# Mutating a minibinder against a DUF2958 domain protein

The binder covers a mixed surface on a DUF2958 domain-containing protein from Acidithiobacillus caldus, where aromatic and acidic side chains project from strands, loops and an adjoining helix. The starting design is a helical minibinder of 66 residues.

Target: MEQIISIRKAIAKIRFLPLSKGQAQTLSALCKGEEGEFFRKKIAEIHEIWRGMPCTYETDGEGLNAVAYLHYTLNAWDWYITERDADPDGLGQQQAFGLVCGFERELGYISLEEITAAGAELDLNWDPKPLREIPAKF

Starting binder: PRRRDERRSSSKFDRLRRVVREVFRRMSSDEREEVIRIIRELIDVNPDNPRIQQALVFILIVVAAL

The predicted pose of the binder on its target:
């Protein structure tokens, strides 16, 4: 009973999270499989992080002390997310904020819609930590 | 307004992003899908050149969002 309800809740959360289509499909399948309880708990934890993280401007003045709550990757590019968009439901500007590690390390706005459309994947093993604790890649 | 907040400044790469977007904006959706497929293939066949991969991923992001 509770496992069935948890599956439906996990899939609903996957729909609200900014994920690539492929990652969302894979996670939905994993939530139903042999390791389903692990992935459903992981999705619920990430959803709680998403709901509770700062919105646009809320980390003003924090610089590298701001906490990166989410991490996305695409090949050699990394995005460390410190704020979701100004719309409390995340539907407005569709621009998060954080550290962009592409050509160089730069704080800036990040369109999660754009990077996930390109195939960036949410790092499921990320533990929130301040930006200053993220090591430079080379 | 006050001095531009560093966190809300334009990225150093926003001009490049706009140029790339303008170049590919005139393509049809089907043409952009083909470009995306080609860019992904180029990323895959250039595993030993991280600067090429950085640039191709940048272009991929801009084109995929159009």

All structures and effects come from computer prediction, not measurement. Each round mutates the incumbent, the best design so far. Residues belong to the binder unless identified as the target's.

## Round 1

The variant has histidine in place of Arg7, lysine in place of Ser10, isoleucine in place of Phe13 and tyrosine in place of Arg40. Arg7 pairs with target Asp60, Phe13 lies against target Phe103 and Glu104, and Arg40 hydrogen-bonds to target Ala118's backbone.

Computed binding goes down sharply. No reliable complex emerges, so the cause cannot be located.

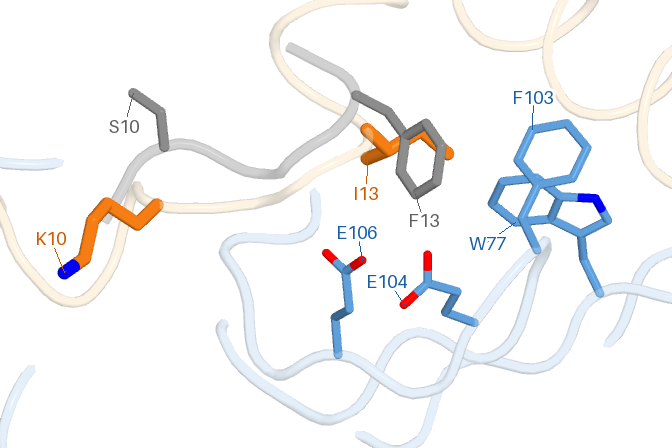
Isoleucine 13 and lysine 10 near target Trp77, Phe103 and Glu106, with old side chains gray, new ones orange and the target blue. These views use one predicted model apiece and draw its polar contacts as dashes; the discussion ignores those that don't recur across predictions.

## Round 2

Valine goes in place of Asp5, lysine in place of Arg7, leucine in place of Phe13 and phenylalanine in place of Arg21. Only Arg7 and Phe13 hold steady contacts.

Predicted affinity is far lower, and the placement is uncertain. Losing the aromatic ring at position 13 may contribute.

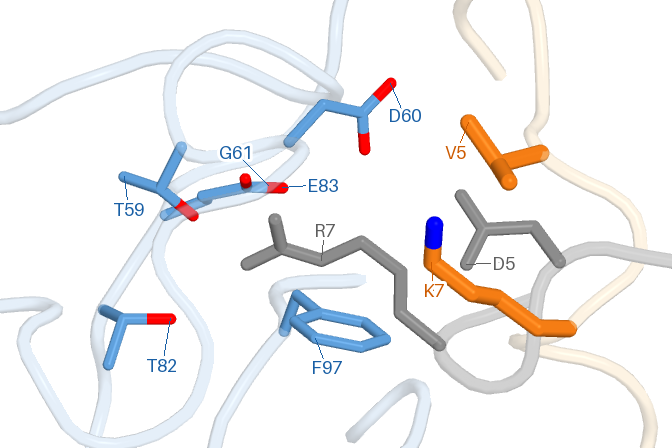
Lysine 7 and valine 5, overlaid on the earlier pose, near target Asp60, Glu83 and Phe97.

## Round 3

This round puts methionine in place of Phe13, arginine in place of Ala55 and alanine in place of Leu60. The latter two only graze the target.

Computed binding falls steeply, leaving no dependable pose. Phe13 is the only firm contact replaced, which suggests that a flexible hydrophobic chain cannot substitute for its ring.

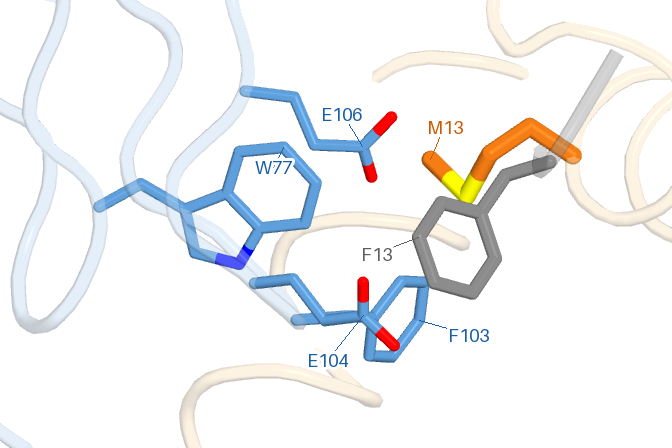
Methionine 13 beside target Trp77, Phe103 and Glu104.

## Round 4

Glutamine goes in place of both Asp5 and Arg8, tyrosine in place of Ile43 and leucine in place of Gln54. Arg8 engages target Tyr57, Asp60 and Tyr109, while Gln54 meets target Trp77, Gly102 and Phe103.

Predicted affinity is much lower, with no trustworthy complex. Leucine cannot supply a side-chain hydrogen bond to target Gly102's backbone, one possible cause.

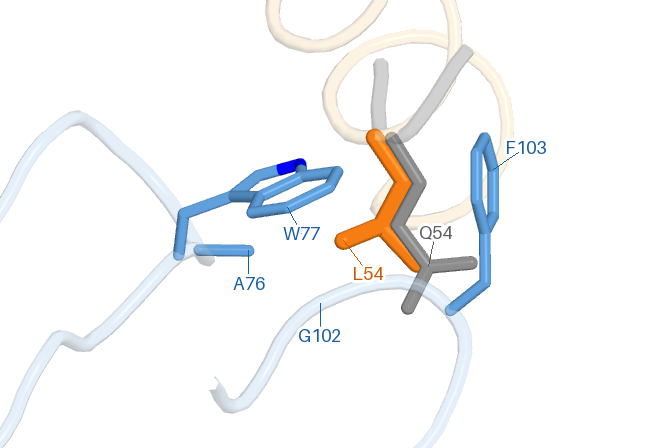
Leucine 54 near target Trp77, Gly102 and Phe103.

## Round 5

The mutations are lysine in place of Arg7, glutamate in place of Arg40 and isoleucine in place of Phe58, which rests on target Trp77 and Phe103.

Computed binding goes down heavily, and the pose is unresolved. Isoleucine may fit those rings poorly, though the other mutations alter contacts too.

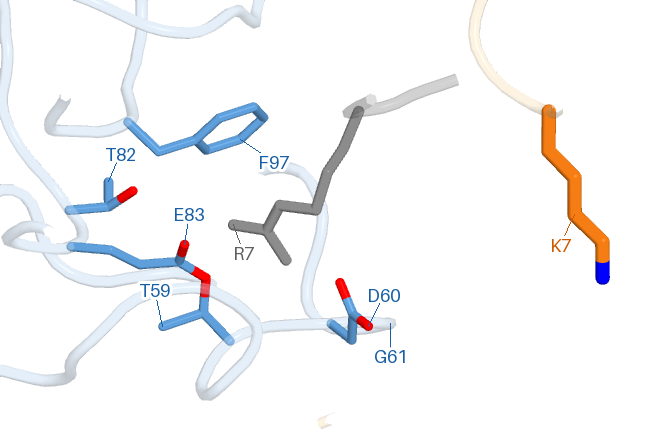
Lysine 7, overlaid on the earlier pose, near target Asp60 and Glu83.

## Round 6

Here isoleucine stands in place of both Arg8 and Val57, methionine in place of Gln54 and aspartate in place of Phe58. All four touch the target, Val57 at its Leu74, Asn75 and Trp77.

Predicted affinity is far lower, without a credible pose. Burying aspartate against aromatic rings is probably costly.

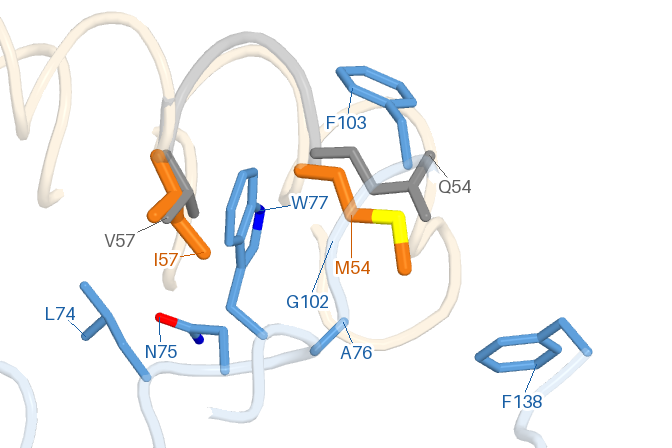
Methionine 54 and isoleucine 57 near target Asn75, Trp77 and Phe103.

## Round 7

The variant carries glutamine in place of Ser11, tyrosine in place of Arg40 and aspartate in place of Leu60. Ser11 hydrogen-bonds to target Glu106.

Computed binding drops sharply, and no pose is convincing. A charge at position 60, near target Leu74 and Ala118, may be unfavorable.

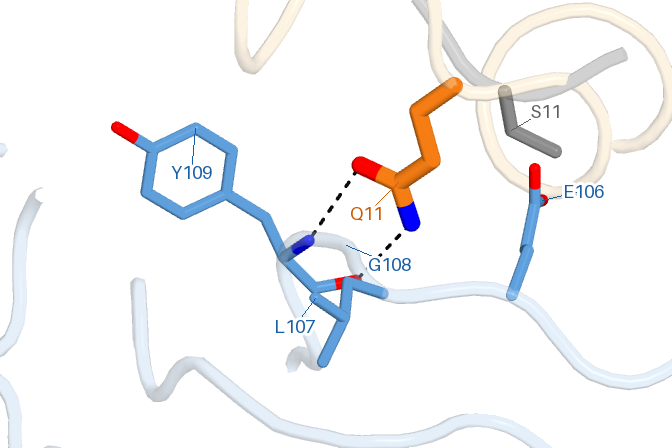
Glutamine 11 beside target Glu106, Leu107 and Gly108.

## Round 8

Tyrosine goes in place of Phe13, arginine in place of Leu16 and threonine in place of Val57. Phe13 and Val57 pack against the target, whereas Leu16 has no steady partner.

Predicted affinity is higher, and this variant becomes the incumbent. Tyr13 packs against target Trp77 and Val100, hydrogen-bonds to target Trp79 and makes a backbone hydrogen bond with target Glu106. Arg16 contacts target Phe103 and pairs with target Glu104, which Lys12 releases. Thr57 retains the packing and hydrogen-bonds to target Asn75. Two added hydroxyls and a complementary charge plausibly share the gain.

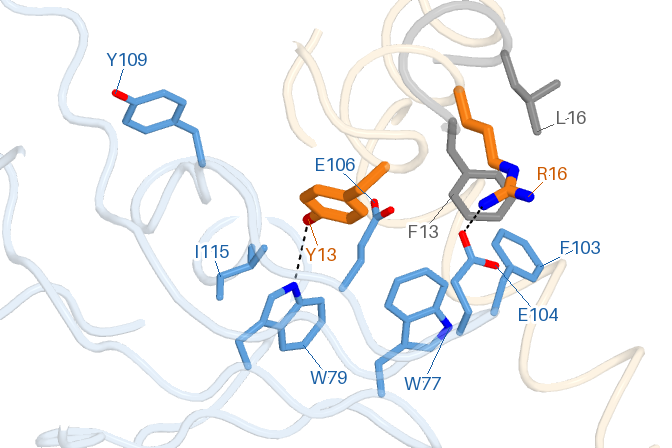
Tyrosine 13 and arginine 16 among target Trp77, Trp79, Phe103 and Glu104.

## Round 9

This round tests tyrosine in place of Arg3, alanine in place of Ser11 and lysine in place of Arg16. Of these, only Arg16 is firmly engaged, at target Phe103 and Glu104.

Computed binding goes down. Tyr3 gains a backbone hydrogen bond with target Tyr57, but Lys16 lacks the salt bridge, and Arg7 loses its own. Arginine's longer reach may matter at position 16.

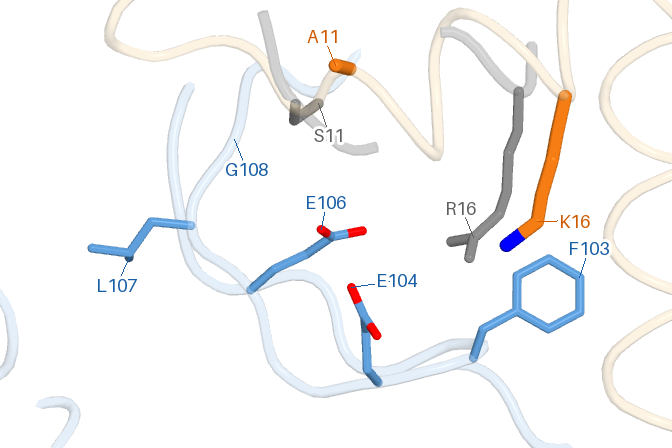
Lysine 16 and alanine 11 near target Phe103, Glu104 and Glu106.

## Round 10

Arginine goes in place of both Lys12 and Asp44, lysine in place of Gln54 and valine in place of Ile61. Lys12 makes a backbone hydrogen bond with target Glu106, and Asp44 has no steady contact. Gln54 meets target Trp77, Gly102 and Phe103, and Ile61 sits among target Leu74, Trp79, Glu114, Ile115 and Ala118.

Computed binding goes up, so all four mutations are carried forward. Arg12 adds a salt bridge to target Glu104, Lys54 preserves glutamine's contacts, and Val61 gives up only target Leu74. Added positive charge probably suits this acidic surface.

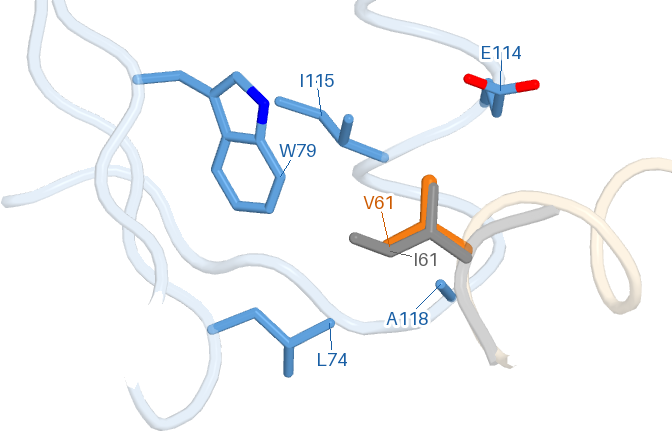
Valine 61 among target Trp79, Ile115 and Ala118.

## Round 11

The variant has valine in place of Arg2, lysine in place of Arg7, leucine in place of Arg12 and tyrosine in place of Phe58. Arg2 touches target Gln93 and Gln95, while Arg7 and Arg12 pair with target Asp60 and Glu104 respectively.

Predicted affinity is much lower. Tyr58 keeps the aromatic packing, but both salt bridges disappear and Asp5 leaves target Tyr57 and Tyr109. These combined losses may explain the drop.

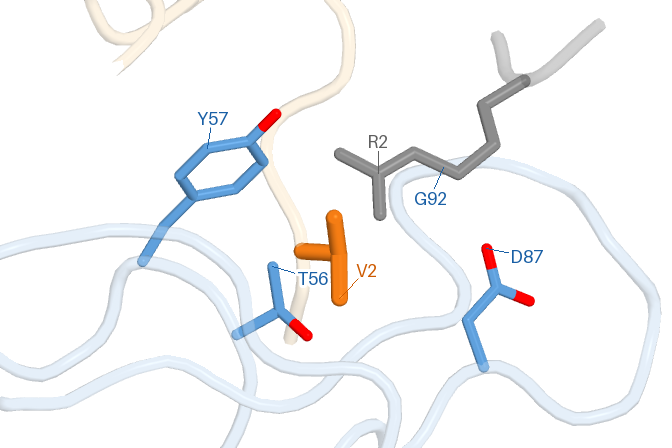
Valine 2 near target Thr56 and Tyr57, with the old binder overlaid on the new pose.

## Round 12

Isoleucine goes in place of Pro1, threonine in place of Arg2, glutamine in place of Arg8 and tyrosine in place of Val62. Arg8 is the most connected, bridging target Asp60 and Glu83 and packing against target Tyr57, Phe97 and Tyr109.

Computed binding goes down sharply. Gln8 only brushes the target, and Asp5 loses hydrogen bonds. Tyr62 reaches target Glu114, apparently too little to offset the lost arginine.

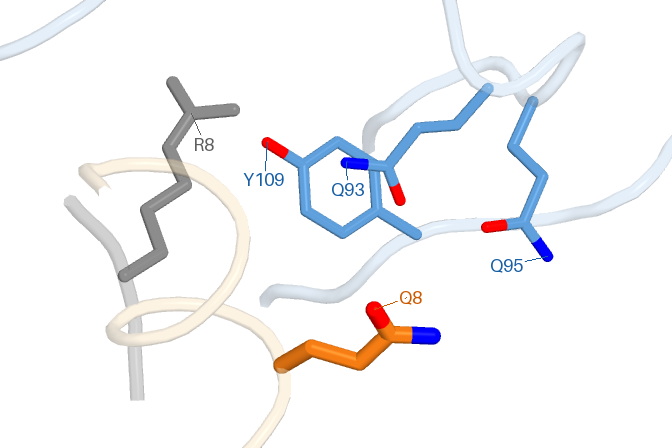
Glutamine 8 near target Gln95 and Tyr109, with the old binder overlaid on the new pose.

## Round 13

This round places alanine in place of Arg3, lysine in place of Arg8 and leucine in place of Ala64. Arg3 touches target Leu91, Arg8 spans its acids and rings, and Ala64 touches target Ala118.

Predicted affinity is lower. Leu64 keeps its contact, but Lys8 holds none, and Arg7 takes over target Glu83 and Phe97. Charge alone seems insufficient at position 8, where arginine's flat guanidinium can both pack and pair.

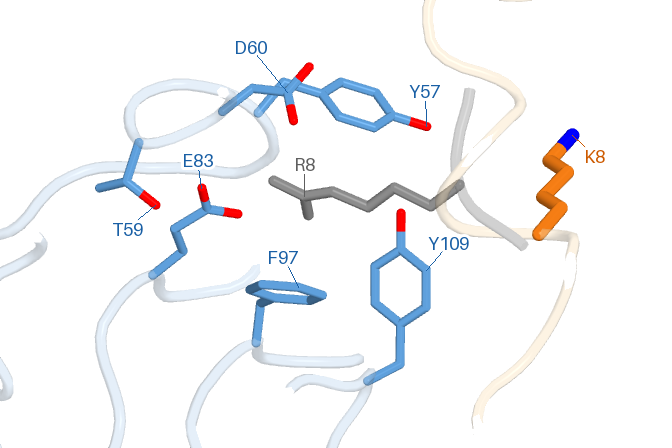
Lysine 8 near target Tyr57, Asp60, Glu83 and Phe97.

## Round 14

The mutations are asparagine in place of Asp14, leucine in place of Ile36, aspartate in place of Pro50 and threonine in place of Ala64. Only Ala64 has a steady partner, target Ala118.

Predicted affinity is higher, making this the incumbent. Asn14 hydrogen-bonds to target Tyr109's backbone, Thr64 extends to target Ala117, and Arg4 now engages target Tyr57 and Asp60. Unlike aspartate, asparagine can donate a hydrogen bond, which may account for part of the gain.

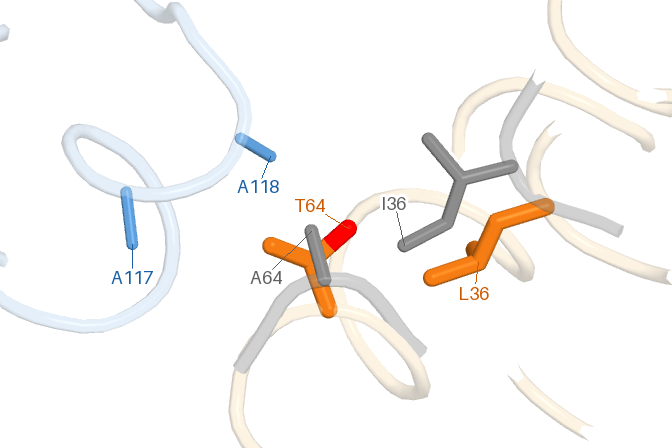
Threonine 64 and leucine 36, shown with target Ala117 and Ala118.

## Round 15

Lysine goes in place of Arg8, glutamate in place of Tyr13 and isoleucine in place of Ala65. Arg8 and Tyr13 have extensive contacts, Tyr13 with both target tryptophans, while Ala65 touches target Glu114.

Computed binding goes down. The pose shifts, Lys8 again disengages, and Glu13 sits near target Glu104 and Glu106, where repulsion is likely.

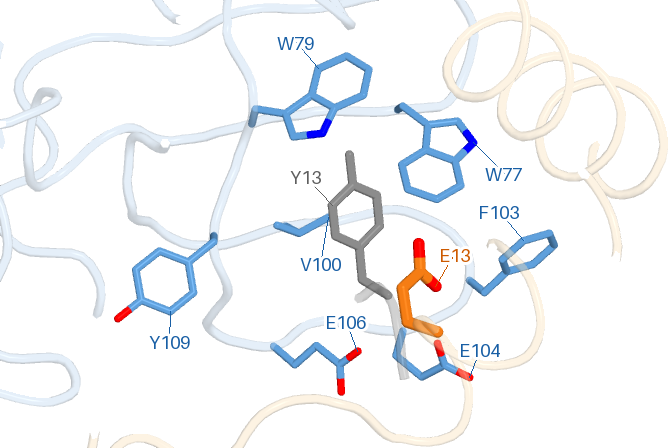
Glutamate 13 near target Trp77, Glu104 and Glu106.

## Round 16

The variant carries glutamate in place of Arg4, arginine in place of Tyr13, phenylalanine in place of Asn14 and leucine in place of Ala65. Arg4 pairs with target Asp60, and Tyr13 and Asn14 hydrogen-bond to target Trp79 and Tyr109 respectively.

Predicted affinity is lower. Arg13 pairs with target Glu106 but abandons the tryptophans, and Glu4 and Phe14 find no partners. The new salt bridge apparently cannot repay these losses.

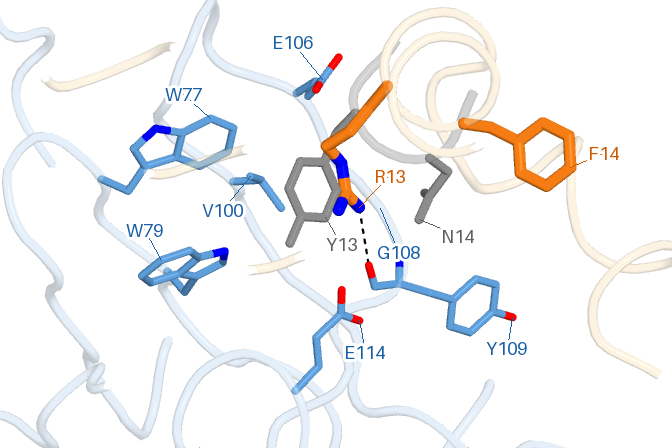
Arginine 13 and phenylalanine 14 near target Trp79, Glu106 and Tyr109.

## Round 17

Tyrosine goes in place of Arg8, lysine in place of Asn14, aspartate in place of Arg17 and valine in place of Phe58. All four contact the target, Arg17 through a salt bridge to its Glu114.

Computed binding falls steeply, with no reliable pose. Removing two arginines that face acids, and reversing one charge, is a plausible cause.

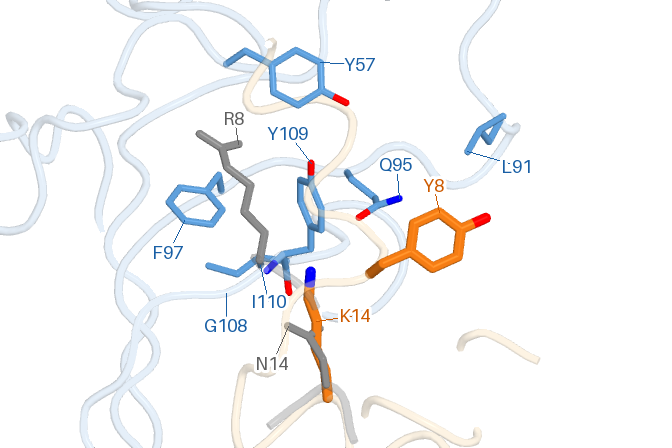
Tyrosine 8 and lysine 14, overlaid on the earlier pose, near target Tyr57, Phe97 and Tyr109.

## Round 18

This round has asparagine in place of Asp5, glutamate in place of Arg8, glutamine in place of Arg12 and alanine in place of Phe58. Asp5 hydrogen-bonds to target Tyr57 and Tyr109, both arginines form salt bridges, and Phe58 lies on target Trp77 and Phe103.

Predicted affinity is lower. Ala58 still meets both rings, but Asn5 detaches and the salt bridges at positions 8 and 12 vanish, probably the larger cost.

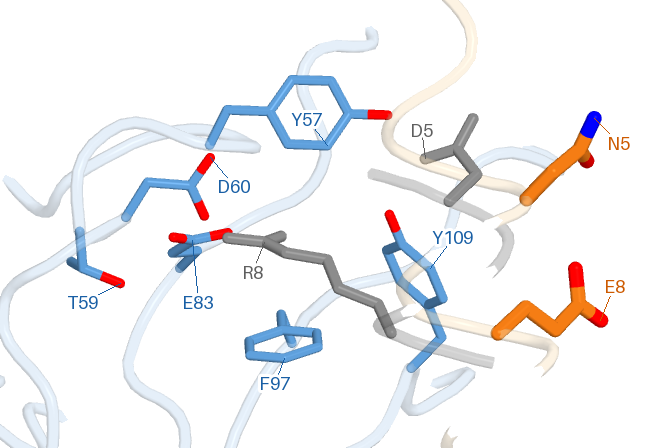
Glutamate 8 and asparagine 5 near target Tyr57, Asp60 and Tyr109.

## Round 19

Leucine goes in place of Arg7, histidine in place of Phe58 and glycine in place of Ala65. The originals contact target Asp60, the target's Trp77 and Phe103 rings, and target Glu114, respectively.

Computed binding is essentially unchanged, and the incumbent stays. Leu7 makes no steady contact, His58 retains only target Trp77, and Gly65 grazes the surface. Arg7 may be dispensable here because Arg4 and Arg8 also pair with target Asp60.

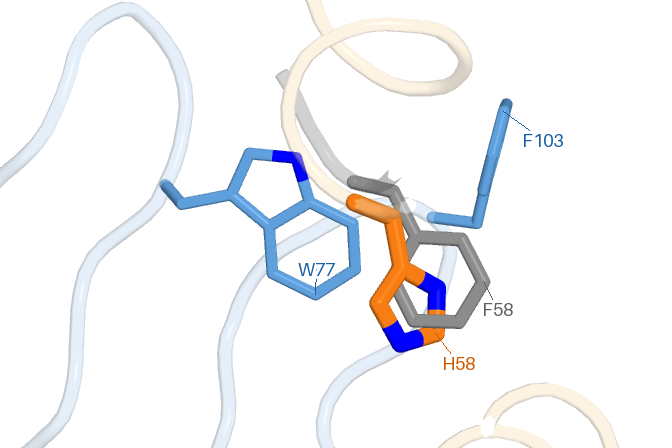
Histidine 58 beside target Trp77 and Phe103.

## What the predictions favor

The best design comes from round 14 and includes the mutations of rounds 8 and 10. Its predicted affinity is far higher than the starting design's, and its interface is modelled with confidence.

Final binder: PRRRDERRSSSRYNRRRRVVREVFRRMSSDEREEVLRIIRELIRVNPDNDRIQKALTFILVVVTAL

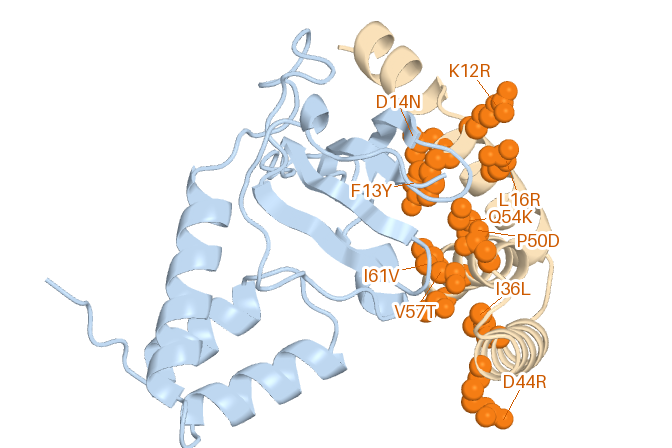
The final complex, with the target pale blue, the binder pale orange and mutated side chains as orange spheres.

Mutations always come in groups, so single-position preferences are inferences. The predictions favor arginines facing the target's acids: position 8 at Asp60 and Glu83, positions 12 and 16 at Glu104, and position 17 at Glu114. Every variant replacing Arg8, even with lysine, has lower computed binding.

At the target's aromatic patch around Trp77, Trp79 and Phe103, they favor tyrosine at position 13, a hydrogen-bond donor such as lysine at 54, threonine at 57 and phenylalanine or perhaps histidine at 58. Asparagine at 14 suits the target's Tyr109 backbone, and compact side chains at 61 and 64 suit its helix around Ala118.

The predictions argue against aliphatic or charged residues at position 13, acids facing the target's acids, and removing several salt bridges at once.